Designing a minibinder against the PpiC domain of PrsA 1

The surface this binder covers is made of strands, the loop between them, and nearby helix and loop residues, with a mix of charged, polar and hydrophobic side chains. It belongs to the PpiC domain of the foldase PrsA 1 from Streptococcus pyogenes.

Target sequence: TPTMAVEMITLDNDETAKSVLEELKAEGADFTAIAKEKTTTPEKKVTYKFDSGAINVPTDVVKAASSLNEGGISDVISVLDPTSYQKKFYIVKVTK

Starting minibinder, 63 residues: NNLSYKMAEEVFEELLSPTEKKEGYEFLDEKGDKLSEQQMRNILNMIKKDGFSEFMELYRKAQ

The predicted pose of the binder on its target:
Amino acid sequence: TPTMAVEMITLDNDETAKSVLEELKAEGADFTAIAKEKTTTPEKKVTYKFDSGAINVPTDVVKAASSLNEGGISDVISVLDPTSYQKKFYIVKVTK
Amino acid sequence: NNLSYKMAEEVFEELLSPTEKKEGYEFLDEKGDKLSEQQMRNILNMIKKDGFSEFMELYRKAQ
């Protein structure tokens, strides 16, 4: 299976994640622009590739992305961060 | 794995009975090291806020 490319928004709370998802549903929404504005990742990293080295992307995000067509946007994905044991929230779009 | 799930369940039960302390609870990270005090507080806070079942589902998926 070819390597999958995504853009991913990482968020720290449920309320913000739901608001961002609603913003993304608006007609003409620019996922990349919203992702860069909203993501909490260091240096505003939003682009990821799923191959054997995709260790910084949670398994549930990979699973959600795998069920989408190119351009598809996921619902909010809740994941327990295995280092801090705090919830992190993700929204992903398949770009490849 | 089953051991990590059982230890998380014991943490929840300790929250319900704060005056009783049995053999020390240990949640181990993926390297087998004991969790920090802050990591344990985050788990307990999540259980209190979202419930044991929600925590365990997320914990199992994070394995």
């Amino acid at each position: 299976t070819p390597t999958m490319a995504v853009e991913m928004i990482t968020l720290d709370n449920d309320e913000t994640a739901k608001s961002v998802l609603e913003e993304l549903k608006a007609e003409g929404a620019d996922f990349t622009a919203i992702a860069k504005e909203k993501t909490t990742t260091p240096e505003k990293k939003v682009t990821y590739k799923f191959d054997s080295g995709a260790i910084n992307v949670p398994t549930d995000v990979v699973k959600a992305a795998s069920s989408l067509n190119e351009g598809g946007i996921s619902d909010v994905i809740s994941v327990l961060d295995p280092t801090s044991y705090q919830k992190k929230f993700y929204i992903v779009k398949v770009t490849k | 794995n089953n051991l990590s799930y059982k230890m998380a369940e014991e943490v929840f039960e300790e929250l319900l009975s704060p005056t009783e302390k049995k053999e020390g609870y240990e949640f181990l990270d993926e390297k087998g090291d004991k969790l920090s005090e802050q990591q344990m507080r985050n788990i307990l806070n999540m259980i209190k806020k979202d419930g044991f079942s929600e925590f365990m589902e997320l914990y199992r998926k994070a394995q």

All structures and binding outcomes here are computed rather than measured. Each candidate makes one or more replacements in the working design, the best binder so far, and is compared with it. Replaced residues always belong to the binder.

1. Q: How does binding shift, if at all, with Met46 to Glu in helix 3, plus Tyr59 to Trp and Lys61 to His in helix 4? The starting design has no reliable pose, so its contacts are unknown. A: Predicted binding shifts downward. The candidate has no reliable pose either, so contacts cannot explain the drop.

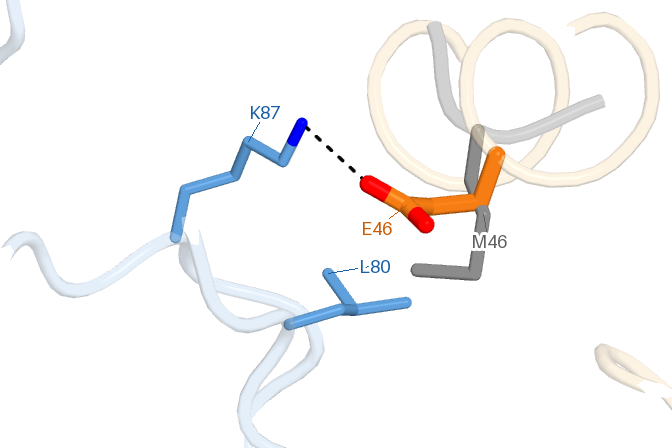
Met46 to Glu near target Leu80 and Lys87, with the old binder laid onto the new pose, the old side chain gray, the new one orange and target residues blue. Here and below, any dashes link polar atoms that lie close in one sampled model; a bond that most other predictions lack is treated as absent in the text.

2. Q: Does combining Leu35 to Asn in a loop, Asp50 to Asn in helix 3 and Tyr59 to Arg in helix 4 improve binding, or is it a liability? A: It's a predicted liability. Two largely hydrophobic side chains become polar, but without a dependable pose for either design, the cause stays open.

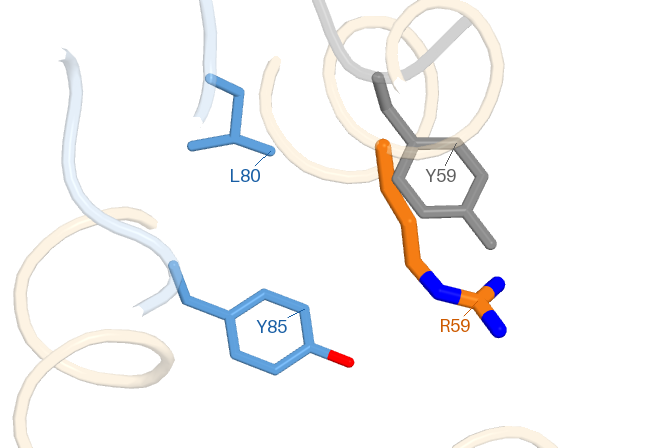
Tyr59 to Arg, with target Leu80 and Tyr85.

3. Q: Does Glu54 to Asp, which shortens an acidic side chain in helix 4, leave binding better or worse? A: Worse, by prediction. Neither binder is placed with any certainty, so there is no structural explanation. The starting sequence remains the working design.

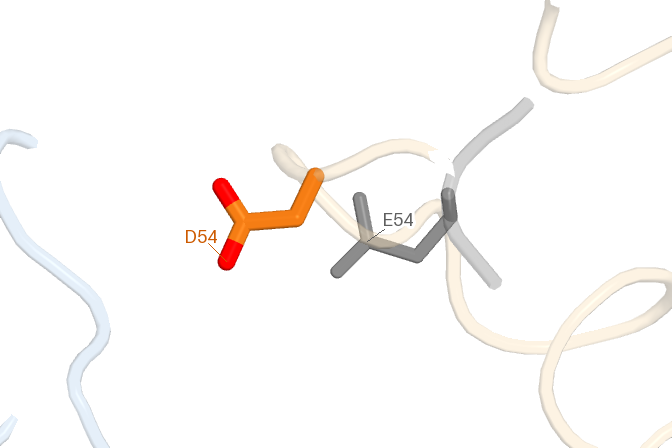
Glu54 to Asp, binders overlaid, with no target residue close enough to draw.

4. Q: Are Met46 to Phe and Asp50 to Tyr in helix 3, with Lys61 to Arg in helix 4, expected to enhance or reduce affinity? A: They are expected to enhance it greatly, and all three carry forward. A well-defined pose appears: Phe46 rests against target Leu80 and Lys87, Tyr50 also meets Lys87, and Arg61 forms a salt bridge with target Asp60. Aromatic rings plausibly suit the leucine and the lysine's hydrocarbon stem, though no single replacement can take the credit.

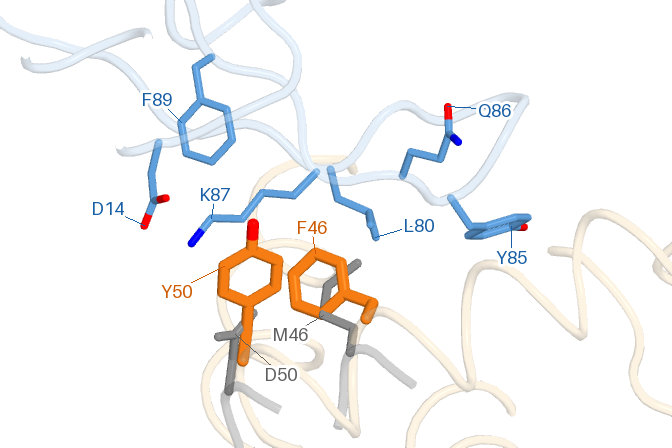
Met46 to Phe and Asp50 to Tyr, with target Asp14, Leu80, Tyr85, Gln86, Lys87 and Phe89.

5. Q: Is binding impaired by Gly32 to Val, at a helix 2 position with no consistent target contact? A: Not at all; predicted binding is enhanced, and Val32 joins the working design. The valine makes no consistent contact either, and binder Leu58 loses its packing against target Leu80, so contacts do not explain the gain. Replacing a flexible glycine may steady the helix.

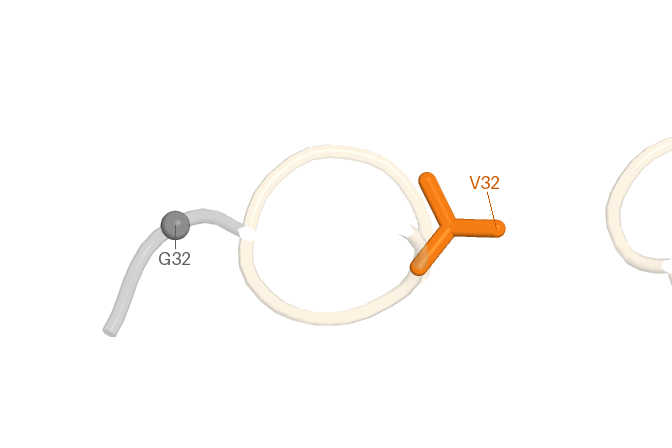
Gly32 to Val, binders overlaid, with no target residue close enough to draw.

6. Q: Do Lys31 to Gln, Tyr50 to His and Leu58 to Ile bring a gain of affinity? Lys31 in helix 2 grazes target Tyr85, Tyr50 lies against target Lys87, and Leu58 in helix 4 meets target Ser78 and Lys87. A: No, predicted affinity falls sharply, and the pose becomes uncertain. A smaller, more polar ring at 50 or different branching at 58 could disturb the packing around Lys87.

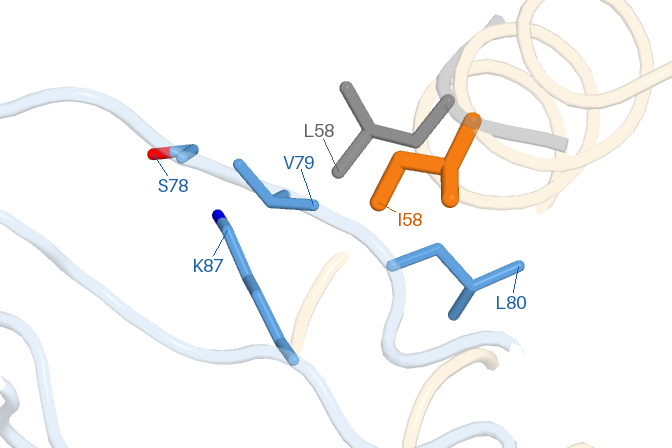
Leu58 to Ile, overlaid on the earlier pose, with target Ser78, Val79, Leu80 and Lys87.

7. Q: Which way, if any, does binding shift with Lys31 to Ile, Arg61 to Lys and Ala62 to Lys? Lys31 brushes target Tyr85, while in helix 4 Arg61 pairs with target Asp60 and Ala62 just reaches target Leu80. A: Modelled binding shifts downward. Ile31 still brushes Tyr85, Lys61 packs against Asp60 and keeps the salt bridge, and Lys62 meets target Pro82. These reasonable-looking contacts do not account for the decline.

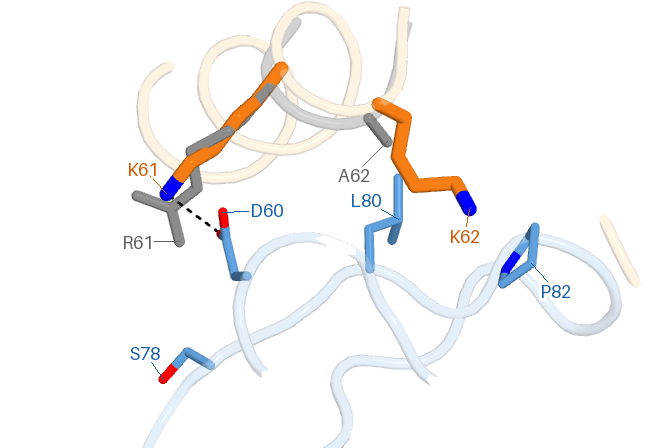
Arg61 to Lys and Ala62 to Lys, with target Asp60, Ser78, Leu80 and Pro82.

8. Q: Does the combination of Ile43 to Thr, Glu54 to Asp and Arg61 to His improve binding, or is it a liability? Ile43 in helix 3 leans on target Tyr85, and Glu54 and Arg61 form salt bridges with target Lys87 and Asp60, respectively. A: It improves predicted binding, and all three are kept. Thr43 only grazes Tyr85, Asp54 retains the bridge to Lys87, and His61 packs against Asp60 and hydrogen bonds to it. Elsewhere, binder Asn42 gains contact with Tyr85, and Tyr50 now lies against target Asp14 and hydrogen bonds to its backbone. Shorter side chains may let the helices settle into a better fit. Glu54 to Asp alone is predicted to be unfavorable in candidate 3, so either its effect depends on context or its companions outweigh it.

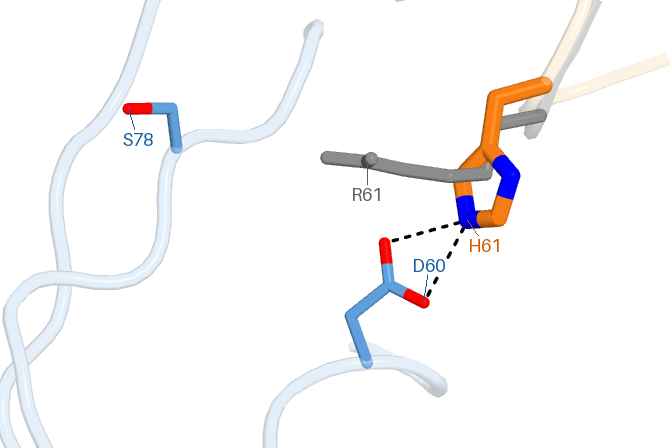
Arg61 to His, with target Asp60 and Ser78.

9. Q: Is binding better or worse after Leu35 to Ile, at a loop position resting on target Tyr85? A: Neither; predicted binding looks about equal, and the working design keeps leucine. Ile35 meets the same tyrosine, suggesting that this contact accepts either hydrophobic shape.

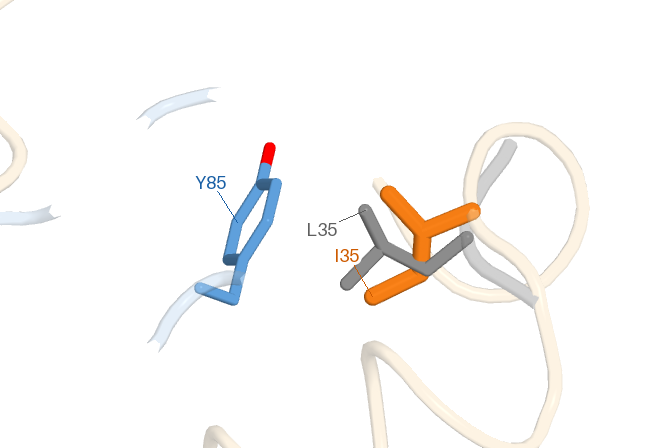
Leu35 to Ile, with target Tyr85.

10. Q: Should Leu35 to Met, Gln39 to His and Asp54 to Lys enhance or reduce affinity? Leu35 and helix 3's Gln39 both touch target Tyr85, Gln39 hydrogen bonds to the backbone of target Thr83, and Asp54 pairs with target Lys87. A: They are expected to reduce it greatly, and no clear pose remains. Placing a positive charge opposite Lys87 is a likely cause, although losing the glutamine could also matter.

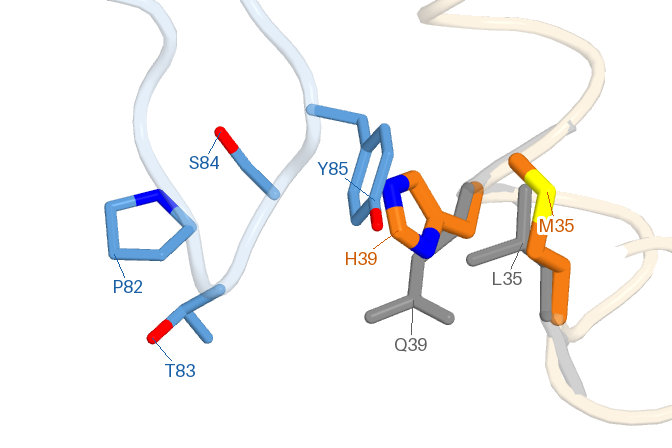
Gln39 to His and Leu35 to Met, overlaid on the earlier pose, with target Pro82, Thr83, Ser84 and Tyr85.

11. Q: Is binding impaired by Lys49 to Gly, where the helix 3 lysine forms a salt bridge with target Glu15? A: Yes, predicted binding is severely impaired. Gly49 makes no lasting contact, and neighboring Tyr50 loses both its packing and its backbone hydrogen bond with target Asp14. The bridge probably holds this part of the helix against the target, and glycine may also loosen the helix itself.

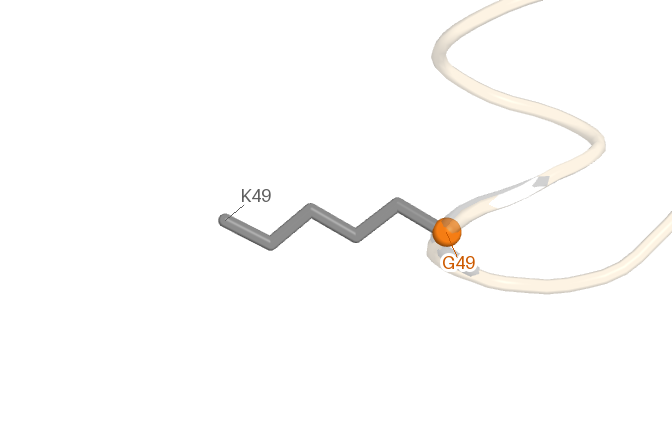
Lys49 to Gly, binders overlaid, with no target residue close enough to draw.

12. Q: Is Asp54 to Lys alone, at the salt bridge with target Lys87, a gain-of-affinity replacement? A: No, it greatly reduces computed affinity, and the binder can no longer be placed reliably. The likely reason is that an attractive pair becomes two repelling lysines. This change could by itself account for the drop in candidate 10.

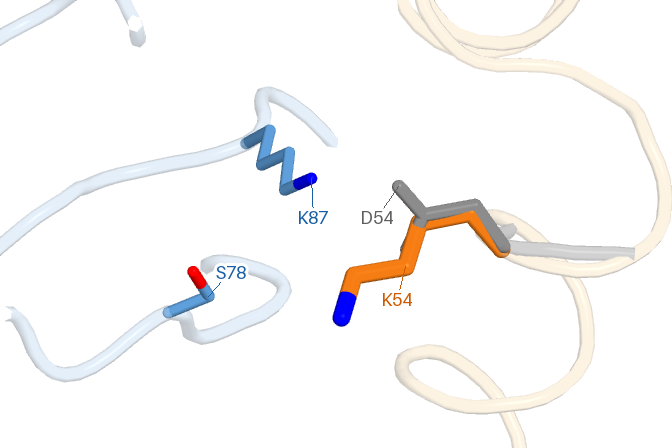
Asp54 to Lys, overlaid on the earlier pose, with target Ser78 and Lys87.

13. Q: How does binding respond to Asn42 to His, Tyr50 to Phe and Asp54 to Asn? Asn42 in helix 3 hydrogen bonds to the backbone of target Ser84 and touches Tyr85 and Gln86. Tyr50 hydrogen bonds to the backbone of target Asp14 and sits against Asp14, Lys87 and Phe89, while Asp54 pairs with Lys87. A: Predicted binding shifts far downward, leaving no trustworthy pose. Phenylalanine lacks tyrosine's hydroxyl, asparagine lacks aspartate's charge, and histidine changes the hydrogen-bonding geometry at 42. Any of these could contribute.

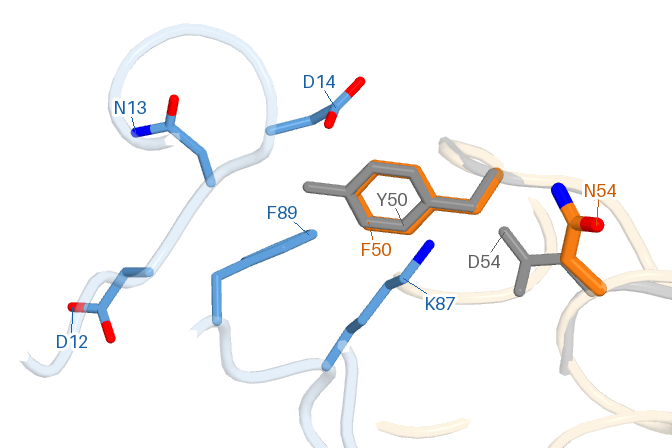
Tyr50 to Phe and Asp54 to Asn, overlaid on the earlier pose, with target Asp14, Lys87 and Phe89.

14. Q: Do Leu35 to Val, Gln39 to Phe and Lys49 to Asp improve binding, or are they a liability? Leu35 and Gln39 contact target Tyr85, Gln39 bonds to target Thr83's backbone, and Lys49 pairs with target Glu15. A: They are a major predicted liability, and the pose is unresolved. Aspartate would probably repel Glu15, and a phenylalanine side chain cannot supply the glutamine's hydrogen bond.

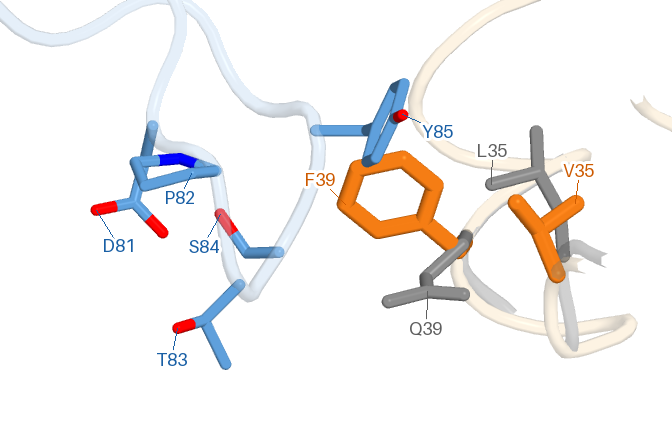
Gln39 to Phe and Leu35 to Val, overlaid on the earlier pose, with target Asp81 through Tyr85.

15. Q: Does Gln39 to Tyr alone, where the glutamine meets target Tyr85 and the backbone of Thr83, leave binding better or worse? A: Far worse in the prediction, with no dependable pose. Tyrosine can form hydrogen bonds, but its bulky, rigid ring probably cannot fit against this target loop as the flexible amide does.

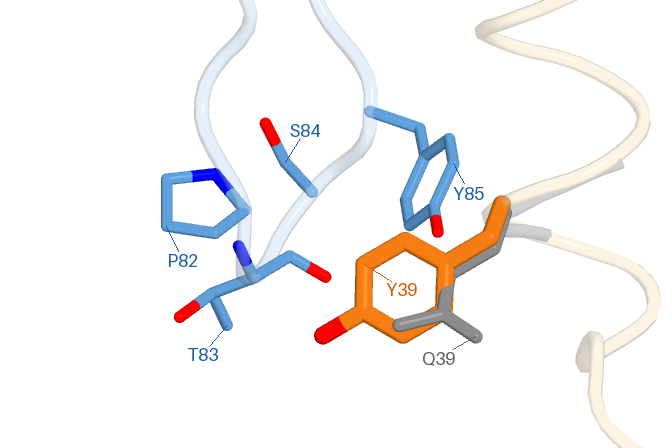
Gln39 to Tyr, overlaid on the earlier pose, with target Pro82 through Tyr85.

16. Q: Are Leu35 to Met, Asn42 to Ser and Tyr50 to Asn expected to enhance or reduce affinity? Leu35 and Asn42 touch target Tyr85, Asn42 bonds to target Ser84's backbone, and Tyr50 spans target Asp14, Lys87 and Phe89. A: They are expected to reduce it sharply, and the binder's placement becomes doubtful. The shorter side chains at 42 and 50 may fail to reach their backbone partners.

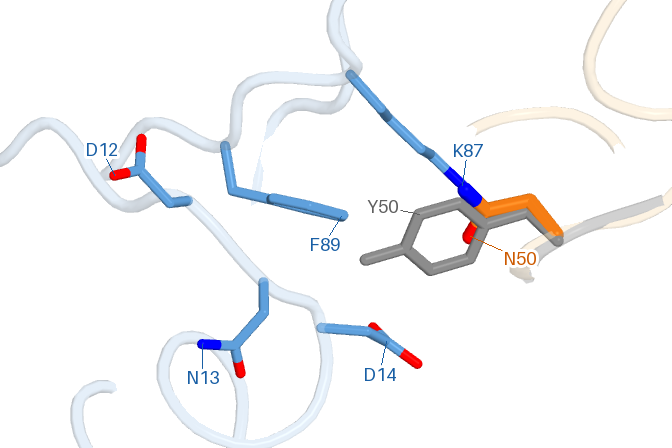
Tyr50 to Asn, overlaid on the earlier pose, with target Asp14, Lys87 and Phe89.

17. Q: Is binding impaired by Leu35 to Phe, Tyr50 to Arg and Phe55 to Val? Leu35 meets target Tyr85, Tyr50 meets target Asp14, Lys87 and Phe89, and Phe55 in helix 4 covers target Leu80 and Tyr85. A: Yes, modelled binding is heavily impaired, and no convincing pose emerges. Valine may leave a gap over the hydrophobic patch, while arginine would bring positive charge near Lys87.

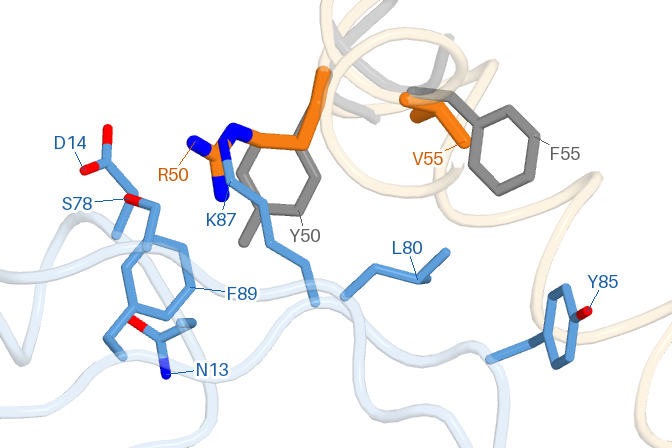
Tyr50 to Arg and Phe55 to Val, overlaid on the earlier pose, with target Asp14, Leu80, Tyr85 and Lys87.

18. Q: Is affinity gained with Leu35 to Val, Tyr50 to Leu and Leu58 to Lys? Leu35 and Tyr50 have the contacts just described, and Leu58 lies across target Ser78, Val79 and Lys87. A: No, predicted affinity drops steeply, and the pose is uncertain. Leucine at 50 gives up both ring and hydroxyl, and lysine at 58 probably suits a packing site beside Lys87 poorly.

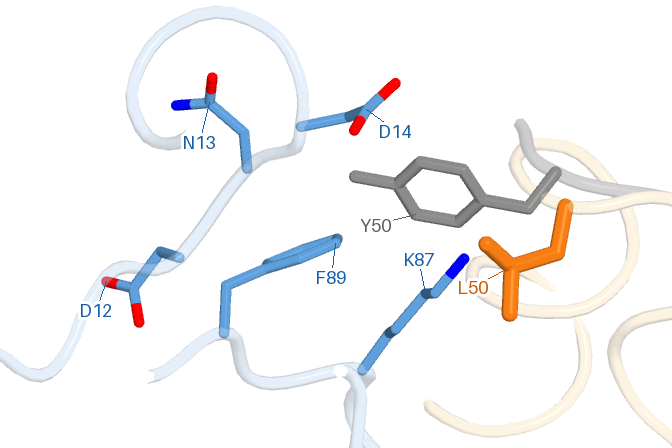
Tyr50 to Leu, overlaid on the earlier pose, with target Asp14, Lys87 and Phe89.

19. Q: How does binding shift, if at all, with Tyr50 to His, Leu58 to Phe and Tyr59 to Asn? Tyr50 and Leu58 both contact target Lys87, among other residues, and Tyr59 rests on target Leu80 and Tyr85. A: Computed binding shifts far downward, without a reliable pose. Histidine may fall short of target Asp14, phenylalanine may crowd the strands, and asparagine would cover less hydrophobic surface, but these effects cannot be separated.

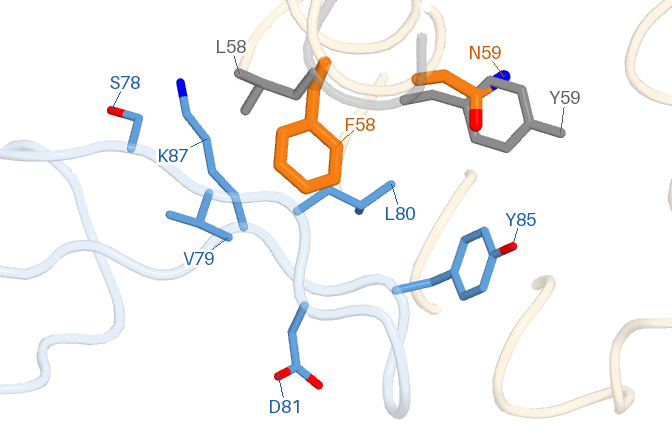
Leu58 to Phe and Tyr59 to Asn, overlaid on the earlier pose, with target Ser78, Val79, Leu80, Tyr85 and Lys87.

The best design overall is candidate 8, which has a confidently modelled interface and is predicted to bind far better than the start. It carries Gly32 to Val, Ile43 to Thr, Met46 to Phe, Asp50 to Tyr, Glu54 to Asp and Lys61 to His.

Final sequence: NNLSYKMAEEVFEELLSPTEKKEGYEFLDEKVDKLSEQQMRNTLNFIKKYGFSDFMELYRHAQ

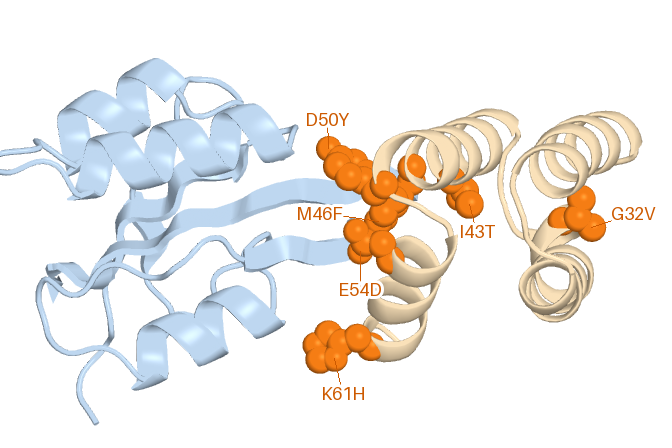
The final complex, with the target pale blue, the binder pale orange and side chains that differ from the start as orange spheres.

The predictions favor a binder whose helices 3 and 4 cover target Leu80, Tyr85 and Lys87 with aromatic and aliphatic side chains. Binder Phe46, Phe55, Leu58 and Tyr59 supply that cover, helped by leucine or isoleucine at loop position 35. Tyrosine is favored at 50, where it combines packing with a hydrogen bond to the backbone of target Asp14. Every candidate that replaces it is predicted to fare far worse, although each carries other changes too.

Around that center, the predictions favor complementary polar groups: binder Lys49 opposite target Glu15, an acid at 54 opposite target Lys87, and a partner such as His61 for target Asp60. The amides of binder Gln39 and Asn42 reach the target's loop backbone at Thr83 and Ser84. Outside the contact surface, valine is preferred to glycine at 32.

The clearest things to avoid, each predicted to be very costly on its own, are lysine at 54, glycine at 49 and tyrosine at 39. With less certainty, the combined replacements also argue against an acid at 49, a positive charge at 58, and trading the rings at 55 or 59 for small side chains.